# A minibinder against 4a-hydroxytetrahydrobiopterin dehydratase

A phenylalanine marks this site on the target, 4a-hydroxytetrahydrobiopterin dehydratase from Gammaproteobacteria. It sits on a strand beside a helix, offering both an aromatic ring and backbone hydrogen bonds to a 93-residue minibinder.

Target sequence: MTTHWTEVGNPPRMEARFDFDSYDELSQFLDRAAALSEERDVHADMSFDRQSVRMKLHAPSREEGFTEGQQGLAAALERLASGETA

Starting binder: SKKPPLRFDDAFGGLSREEQKAYVKEHTDLDAEKVIAAFAEVVALVKKNPGKSPDELNDLIKDLLRKRLPGASGIVVAIDENDPSAIRIYLRN

The two are predicted to dock like this:
């Protein structure tokens, strides 16, 4: 698991918070995160404020845990937040 | 590289109707009038549910958009935690 993501709850969910120095950087992150989610067809619950973006990925069930798609999206978002792009 | 998805936010809301239609046509093949109407329904949905959490609103908005815009894909919703009426929606076809 990456540095921003933590697992909580039952059924489990992954949660992350990404902080930004400016709203412009946050806004650009949201745009790119939306594109990644669409490309991968994996959808996170997203919320934000003026300084940070919060994301949640909900496991389909306790027994199955997180899908490979969800884990892949979480990793891609971590790379995006660190300035890595395709 | 892929074309960016359509983005609904305060900037879109500030456009004239003709500007909104042009923007929708530039980014999707969806019916611009149906897209604009769906976004208006999202705004109304949020107003009718003032006690809902961002997670609950995310689900409700995604369900509404899937029903109203069956040709749309990649629906992403981001809710402002301090002002749920300040939302962002991304979608494409």
């Amino acid at each position: 698991m990456t540095t921003h993501w933590t697992e909580v709850g039952n059924p489990p969910r992954m949660e992350a918070r990404f902080d930004f120095d400016s709203y412009d950087e946050l806004s650009q992150f949201l745009d790119r995160a939306a594109a990644l989610s669409e490309e991968r067809d994996v959808h996170a619950d997203m919320s934000f404020d003026r300084q940070s973006v919060r994301m949640k990925l909900h496991a389909p069930s306790r027994e199955e845990g997180f899908t490979e798609g969800q884990q892949g999206l979480a990793a891609a978002l971590e790379r995006l937040a660190s300035g890595e792009t395709a | 590289s892929k074309k960016p998805p359509l983005r609904f936010d305060d900037a879109f809301g500030g456009l004239s109707r003709e500007e909104q239609k042009a923007y929708v046509k530039e980014h999707t093949d969806l019916d611009a009038e149906k897209v604009i109407a769906a976004f208006a329904e999202v705004v109304a949905l949020v107003k009718k549910n003032p006690g809902k959490s961002p997670d609950e609103l995310n689900d409700l908005i995604k369900d509404l958009l899937r029903k109203r815009l069956p040709g749309a894909s990649g629906i992403v919703v981001a809710i402002d935690e301090n002002d749920p009426s300040a939302i962002r929606i991304y979608l494409r076809n």

All structures and outcomes here are computational predictions, assessed where the proteins meet, and none is measured. Each step makes one change to the running best, and that change is kept only if the modelled interface improves.

## The first helix and the paired strand

### Step 1. What does G13A do in the binder's first helix?

Result: The modelled interface deteriorates. Neither glycine nor alanine keeps in contact with the target. Elsewhere, binder N58 loses its hydrogen bond to the backbone of target M46, while binder R88 gains one to the backbone of target S27. These indirect shifts do not clearly explain the outcome.

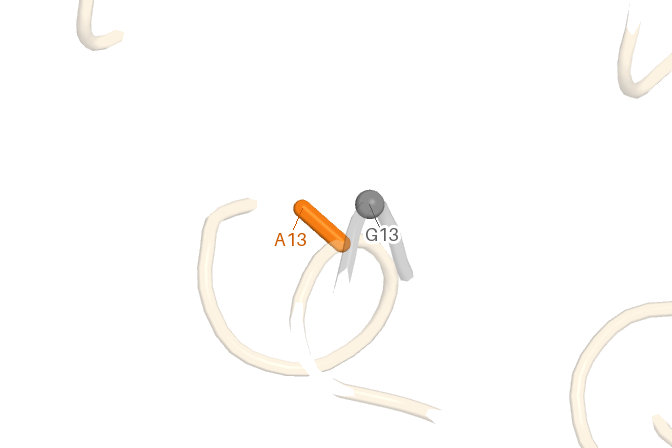
G13A, with no target residue near enough to draw; close-ups show old side chains in gray, new ones in orange and target residues in blue. Dashes in these pictures mark polar contacts in a single prediction; only those that persist from model to model count as bonds in the text.

### Step 2. How does A78L fare on the binder's second strand?

Result: It makes the modelled interface deteriorate. Alanine rests against target M46 and the site's phenylalanine, F48, but with leucine the binder cannot be placed reliably. Although leucine suits nonpolar neighbours, there is probably too little room for it.

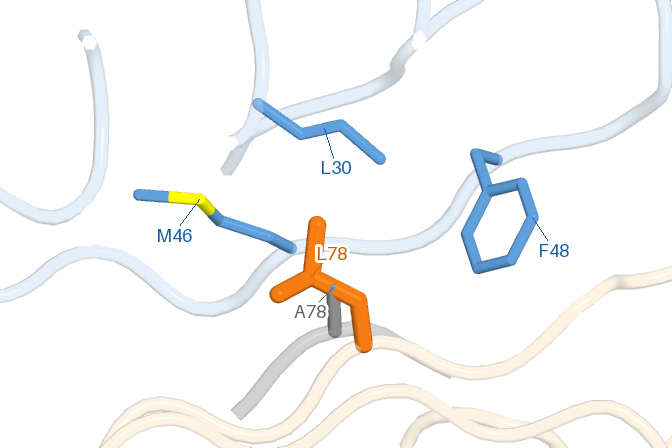
A78L beside target L30, M46 and F48.

### Step 3. What follows from E81A, in the loop after that strand?

Result: The modelled interface deteriorates. Glutamate hydrogen-bonds to target S47, pairs its backbone with target F48 and forms a salt bridge with target R54, despite lying near the target's acidic D49. Alanine holds no lasting contact, and binder I79 loses its backbone bond to target M46. The glutamate side chain seems to anchor this end of the strand pairing.

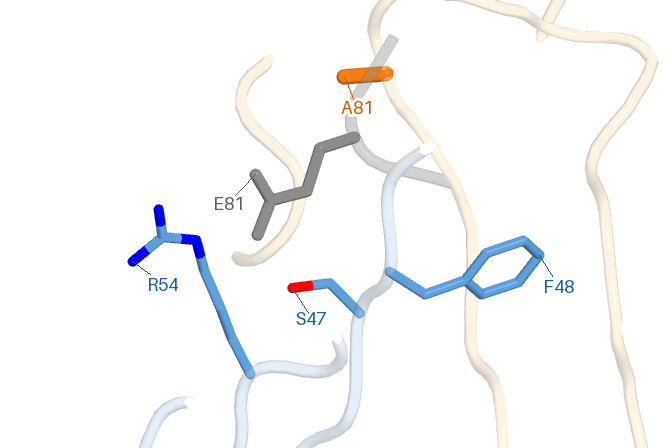
E81A with target S47, F48 and R54.

## The third strand and the fourth helix

### Step 4. What happens with Y90M on the third strand?

Result: The change causes the modelled interface to deteriorate. Tyrosine lies across L30, D31 and A34 of the target helix and hydrogen-bonds to that aspartate's side chain and backbone. Methionine reaches only target L30. Binder A78 now touches that leucine too, but binder I79 loses its backbone bond to target M46. A flexible nonpolar chain apparently cannot replace the broad ring and its hydroxyl.

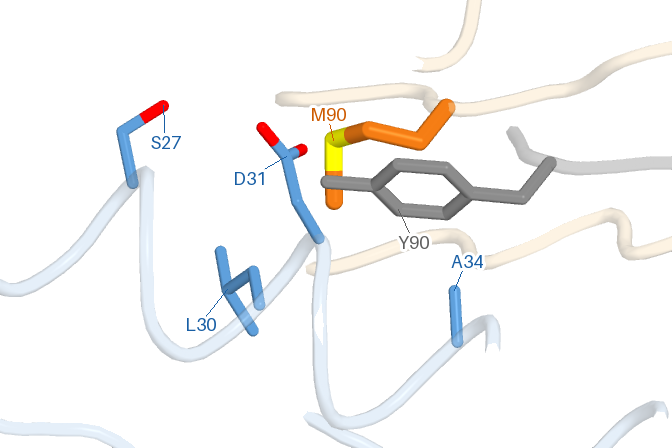
Y90M facing target S27, L30, D31 and A34.

### Step 5. On the same strand, what is the effect of R88Y?

Result: The modelled interface deteriorates. Arginine hydrogen-bonds to target Y23 and S27, leans on target L30 and F48, and forms a salt bridge with target D31. The tyrosine variant has no dependable placement, perhaps because a rigid, neutral ring lacks arginine's combination of reach and charge.

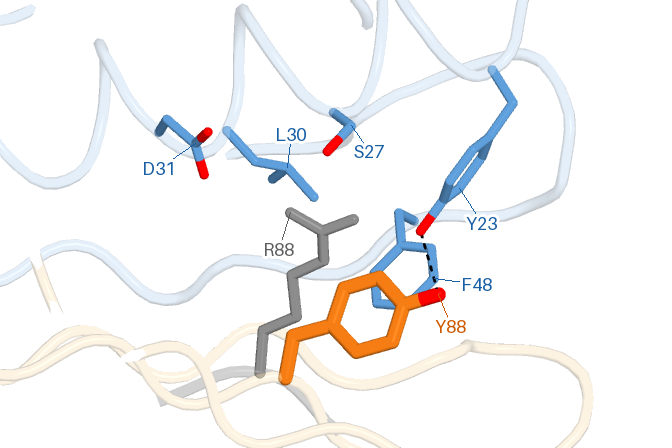
R88Y among target Y23, S27, L30, D31 and F48.

### Step 6. What does D55M do in the fourth helix?

Result: With methionine, the modelled interface deteriorates. Aspartate forms a salt bridge with target K56 while sitting near the like charge of target D45. Methionine would remove both attraction and repulsion, but the prediction is too uncertain to show its contacts. This charged patch may be a poor home for a nonpolar side chain.

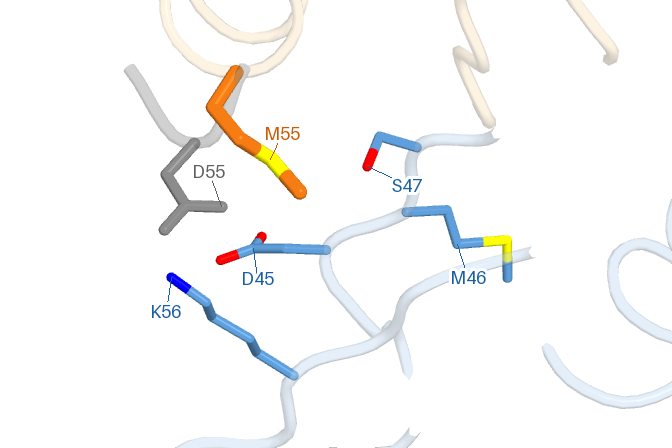
D55M near target D45, M46, S47 and K56.

### Step 7. Back on the third strand, how does Y90G fare?

Result: The modelled interface deteriorates sharply. Glycine has no side chain to cover target L30, D31 and A34, and no trustworthy arrangement emerges. The loss exceeds that with methionine, plausibly because even partial packing is now impossible and glycine can loosen a strand.

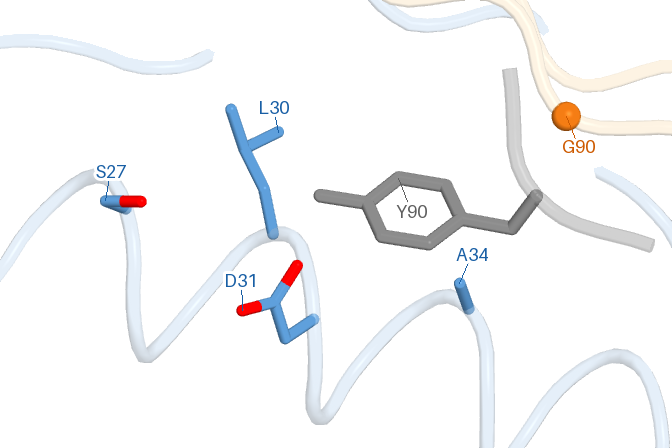
Y90G opposite target S27, L30, D31 and A34.

### Step 8. What comes of R88E?

Result: The modelled interface deteriorates. An acid replaces the arginine that paired with target D31, and the binder's position becomes uncertain. Repulsion may contribute, though the tyrosine result suggests that losing arginine is costly in itself.

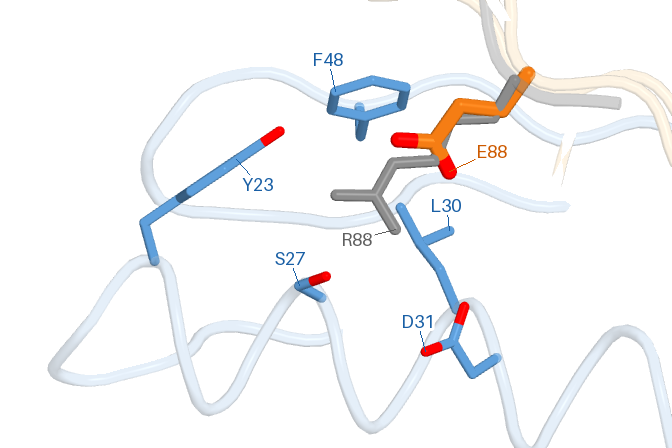
R88E with target Y23, S27, L30, D31 and F48.

### Step 9. What does R88D do?

Result: There is a large deterioration in the modelled interface. This variant also lacks a reliable placement. Aspartate has glutamate's charge on a shorter chain, so it probably replaces even less of arginine's contact with target L30 and F48.

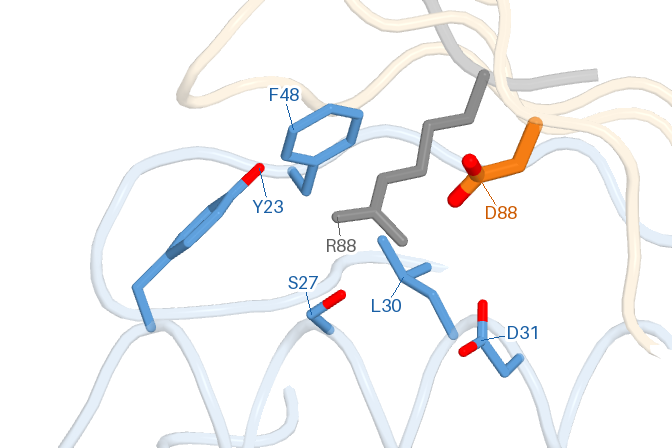
R88D laid onto the earlier design's pose, with target Y23, S27, L30, D31 and F48.

### Step 10. In the fourth helix, what follows from D55N?

Result: The modelled interface holds about level, and the starting binder remains the running best. Asparagine still touches target K56 but gives up the salt bridge, along with the repulsion from target D45. Binder N58 also loses its bond to the backbone of target M46. The relief and the losses may roughly cancel.

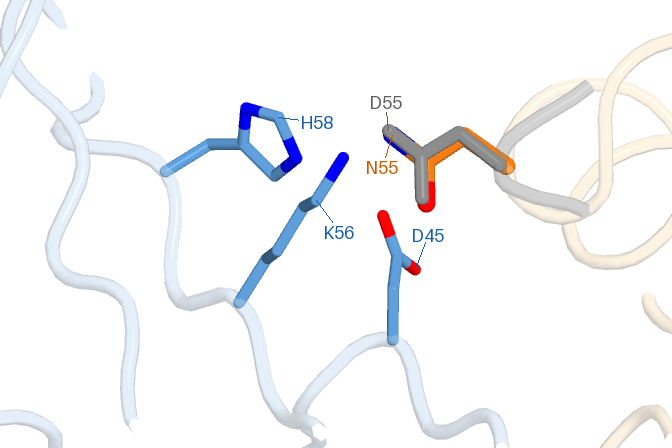
D55N beside target D45, K56 and H58.

## The paired strand and the binder's helices

### Step 11. How does I79W fare on the second strand?

Result: The modelled interface deteriorates. Isoleucine pairs its backbone with target M46 and F48, whereas tryptophan keeps only the latter pairing. Binder N58 loses its bond to target M46, and binder V76 leaves target A34. The bulky ring may push the strand out of alignment.

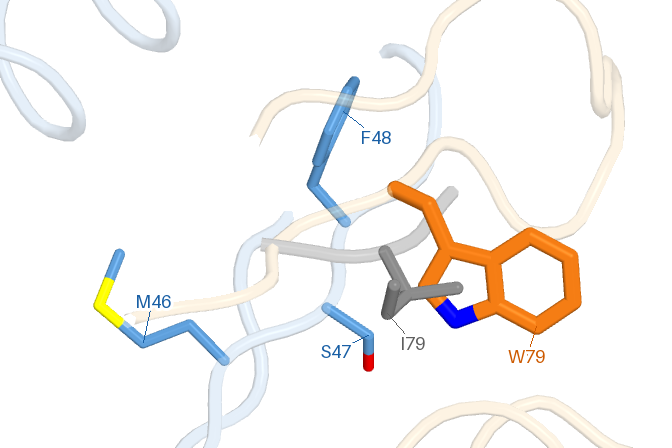
I79W alongside target M46, S47 and F48.

### Step 12. One position along, what does D80N do?

Result: The modelled interface improves greatly, and this variant becomes the running best. Both aspartate and asparagine lie against target F48. Binder P54 and I79 now meet target S47, and binder D55 meets target D45, while binder V76 loses touch with target M46. A neutral amide is likely easier to bury against the aromatic ring than a charged carboxylate, which may let nearby residues settle closer.

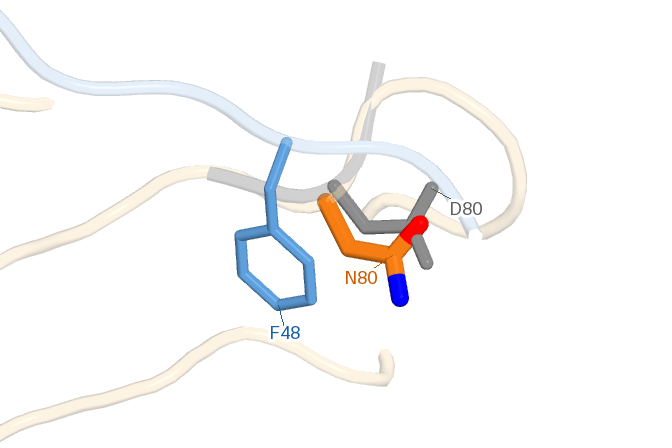
D80N against target F48.

### Step 13. With D80N in place, what comes of H27R in the second helix?

Result: The modelled interface is essentially unchanged, so the change is not kept. Neither histidine nor arginine makes persistent contact with the target, which probably explains the indifference.

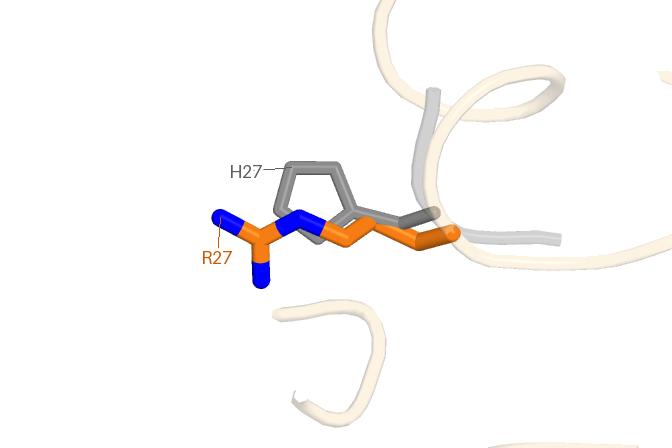
H27R, with no target residue close enough to draw.

### Step 14. What happens with V76I on the second strand?

Result: The modelled interface deteriorates. Valine touches target A34, and isoleucine also reaches target H43 and M46. Binder R7 gains contact with target D31, and binder K62 gains a salt bridge with target D45, though binder D55 stops resting on that residue. The contacts do not explain this outcome, a reminder that touching more of the target need not help.

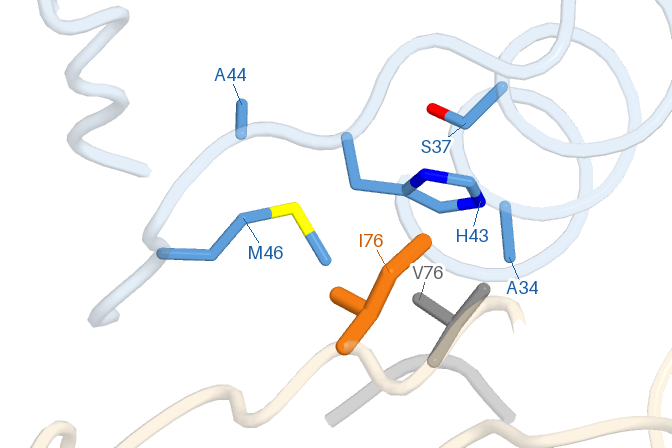
V76I near target A34, S37, H43, A44 and M46.

### Step 15. What is the effect of A78N?

Result: The modelled interface deteriorates severely. Alanine's fit against target M46 and F48 gives way to an uncertain placement. Like leucine, asparagine is probably too large, and putting its polar amide among nonpolar neighbours may add to the cost.

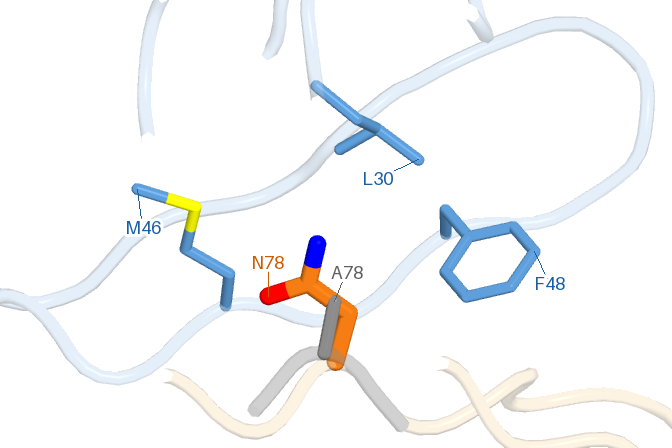
A78N beside target L30, M46 and F48.

### Step 16. How does E81K fare in the adjoining loop?

Result: Lysine makes the modelled interface deteriorate. It keeps the backbone pairing with target F48 and still touches target S47, but loses the hydrogen bond to that serine. The salt bridge with target R54 becomes a meeting of positive charges. Together with E81A, this suggests that glutamate's partners outweigh its closeness to target D49.

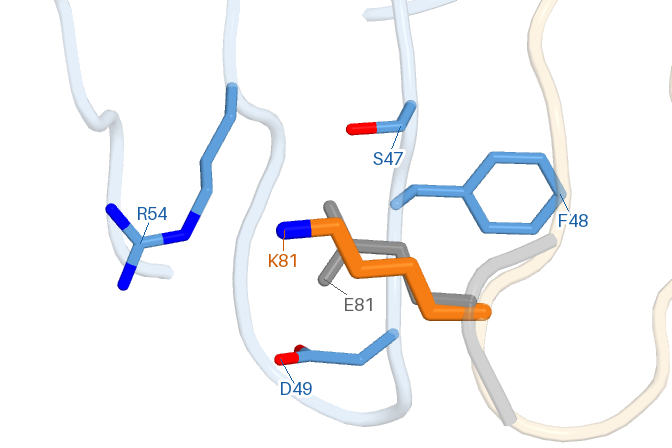
E81K with target S47, F48, D49 and R54.

### Step 17. What does D55K do in the fourth helix?

Result: The modelled interface improves, and the change joins D80N in the running best. Aspartate presses against the like-charged target D45, whereas lysine lies along that residue and reaches target H58. Since asparagine makes little difference and methionine does harm, removing the negative charge seems insufficient. A long, positive side chain probably suits the acidic neighbour, although no salt bridge appears and those other variants lack D80N.

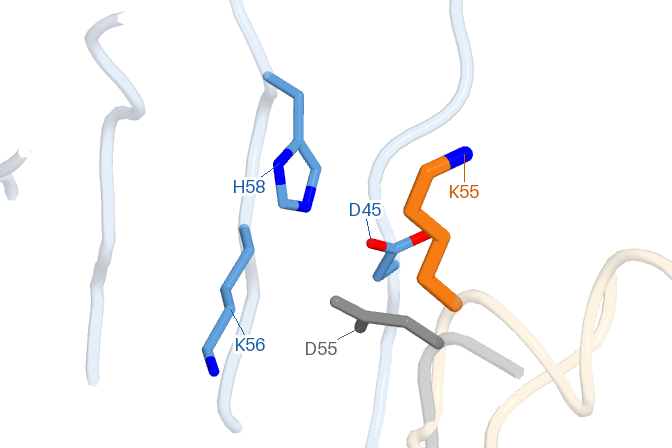
D55K near target D45, K56 and H58.

## The whole interface

The best design overall is D80N/D55K. Its modelled interface is greatly improved over the start and is predicted with confidence.

Final binder: SKKPPLRFDDAFGGLSREEQKAYVKEHTDLDAEKVIAAFAEVVALVKKNPGKSPKELNDLIKDLLRKRLPGASGIVVAINENDPSAIRIYLRN

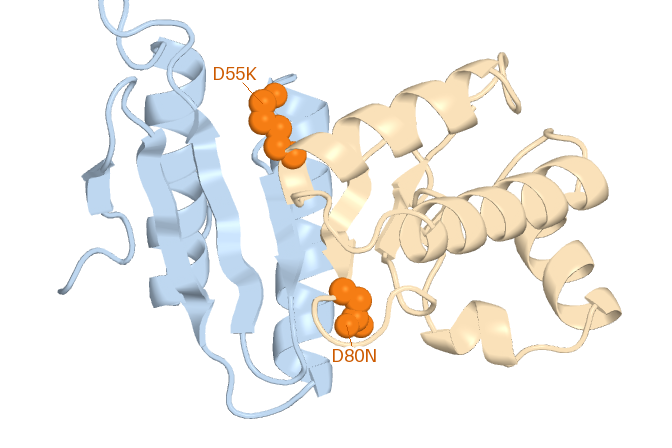
The final complex, with the target pale blue, the binder pale orange and the side chains of D80N/D55K as orange spheres.

The predictions favor a binder strand paired with the backbone of target M46 and F48. Along it they prefer valine at binder position 76, a small alanine at 78, isoleucine at 79 and a neutral amide at 80, followed by glutamate at 81 for target S47 and R54. Against the target helix, they favor binder R88 and Y90, which combine packing with polar bonds around target D31. Binder R7 and R92 add salt bridges to target D31 and E38 respectively, though neither is tested. Near target D45, lysine is the preferred residue tried at binder position 55.

In the binder, the predictions argue against extra bulk at 76, 78 or 79, acids at 80 or 88, and giving up E81, R88 or the ring of Y90.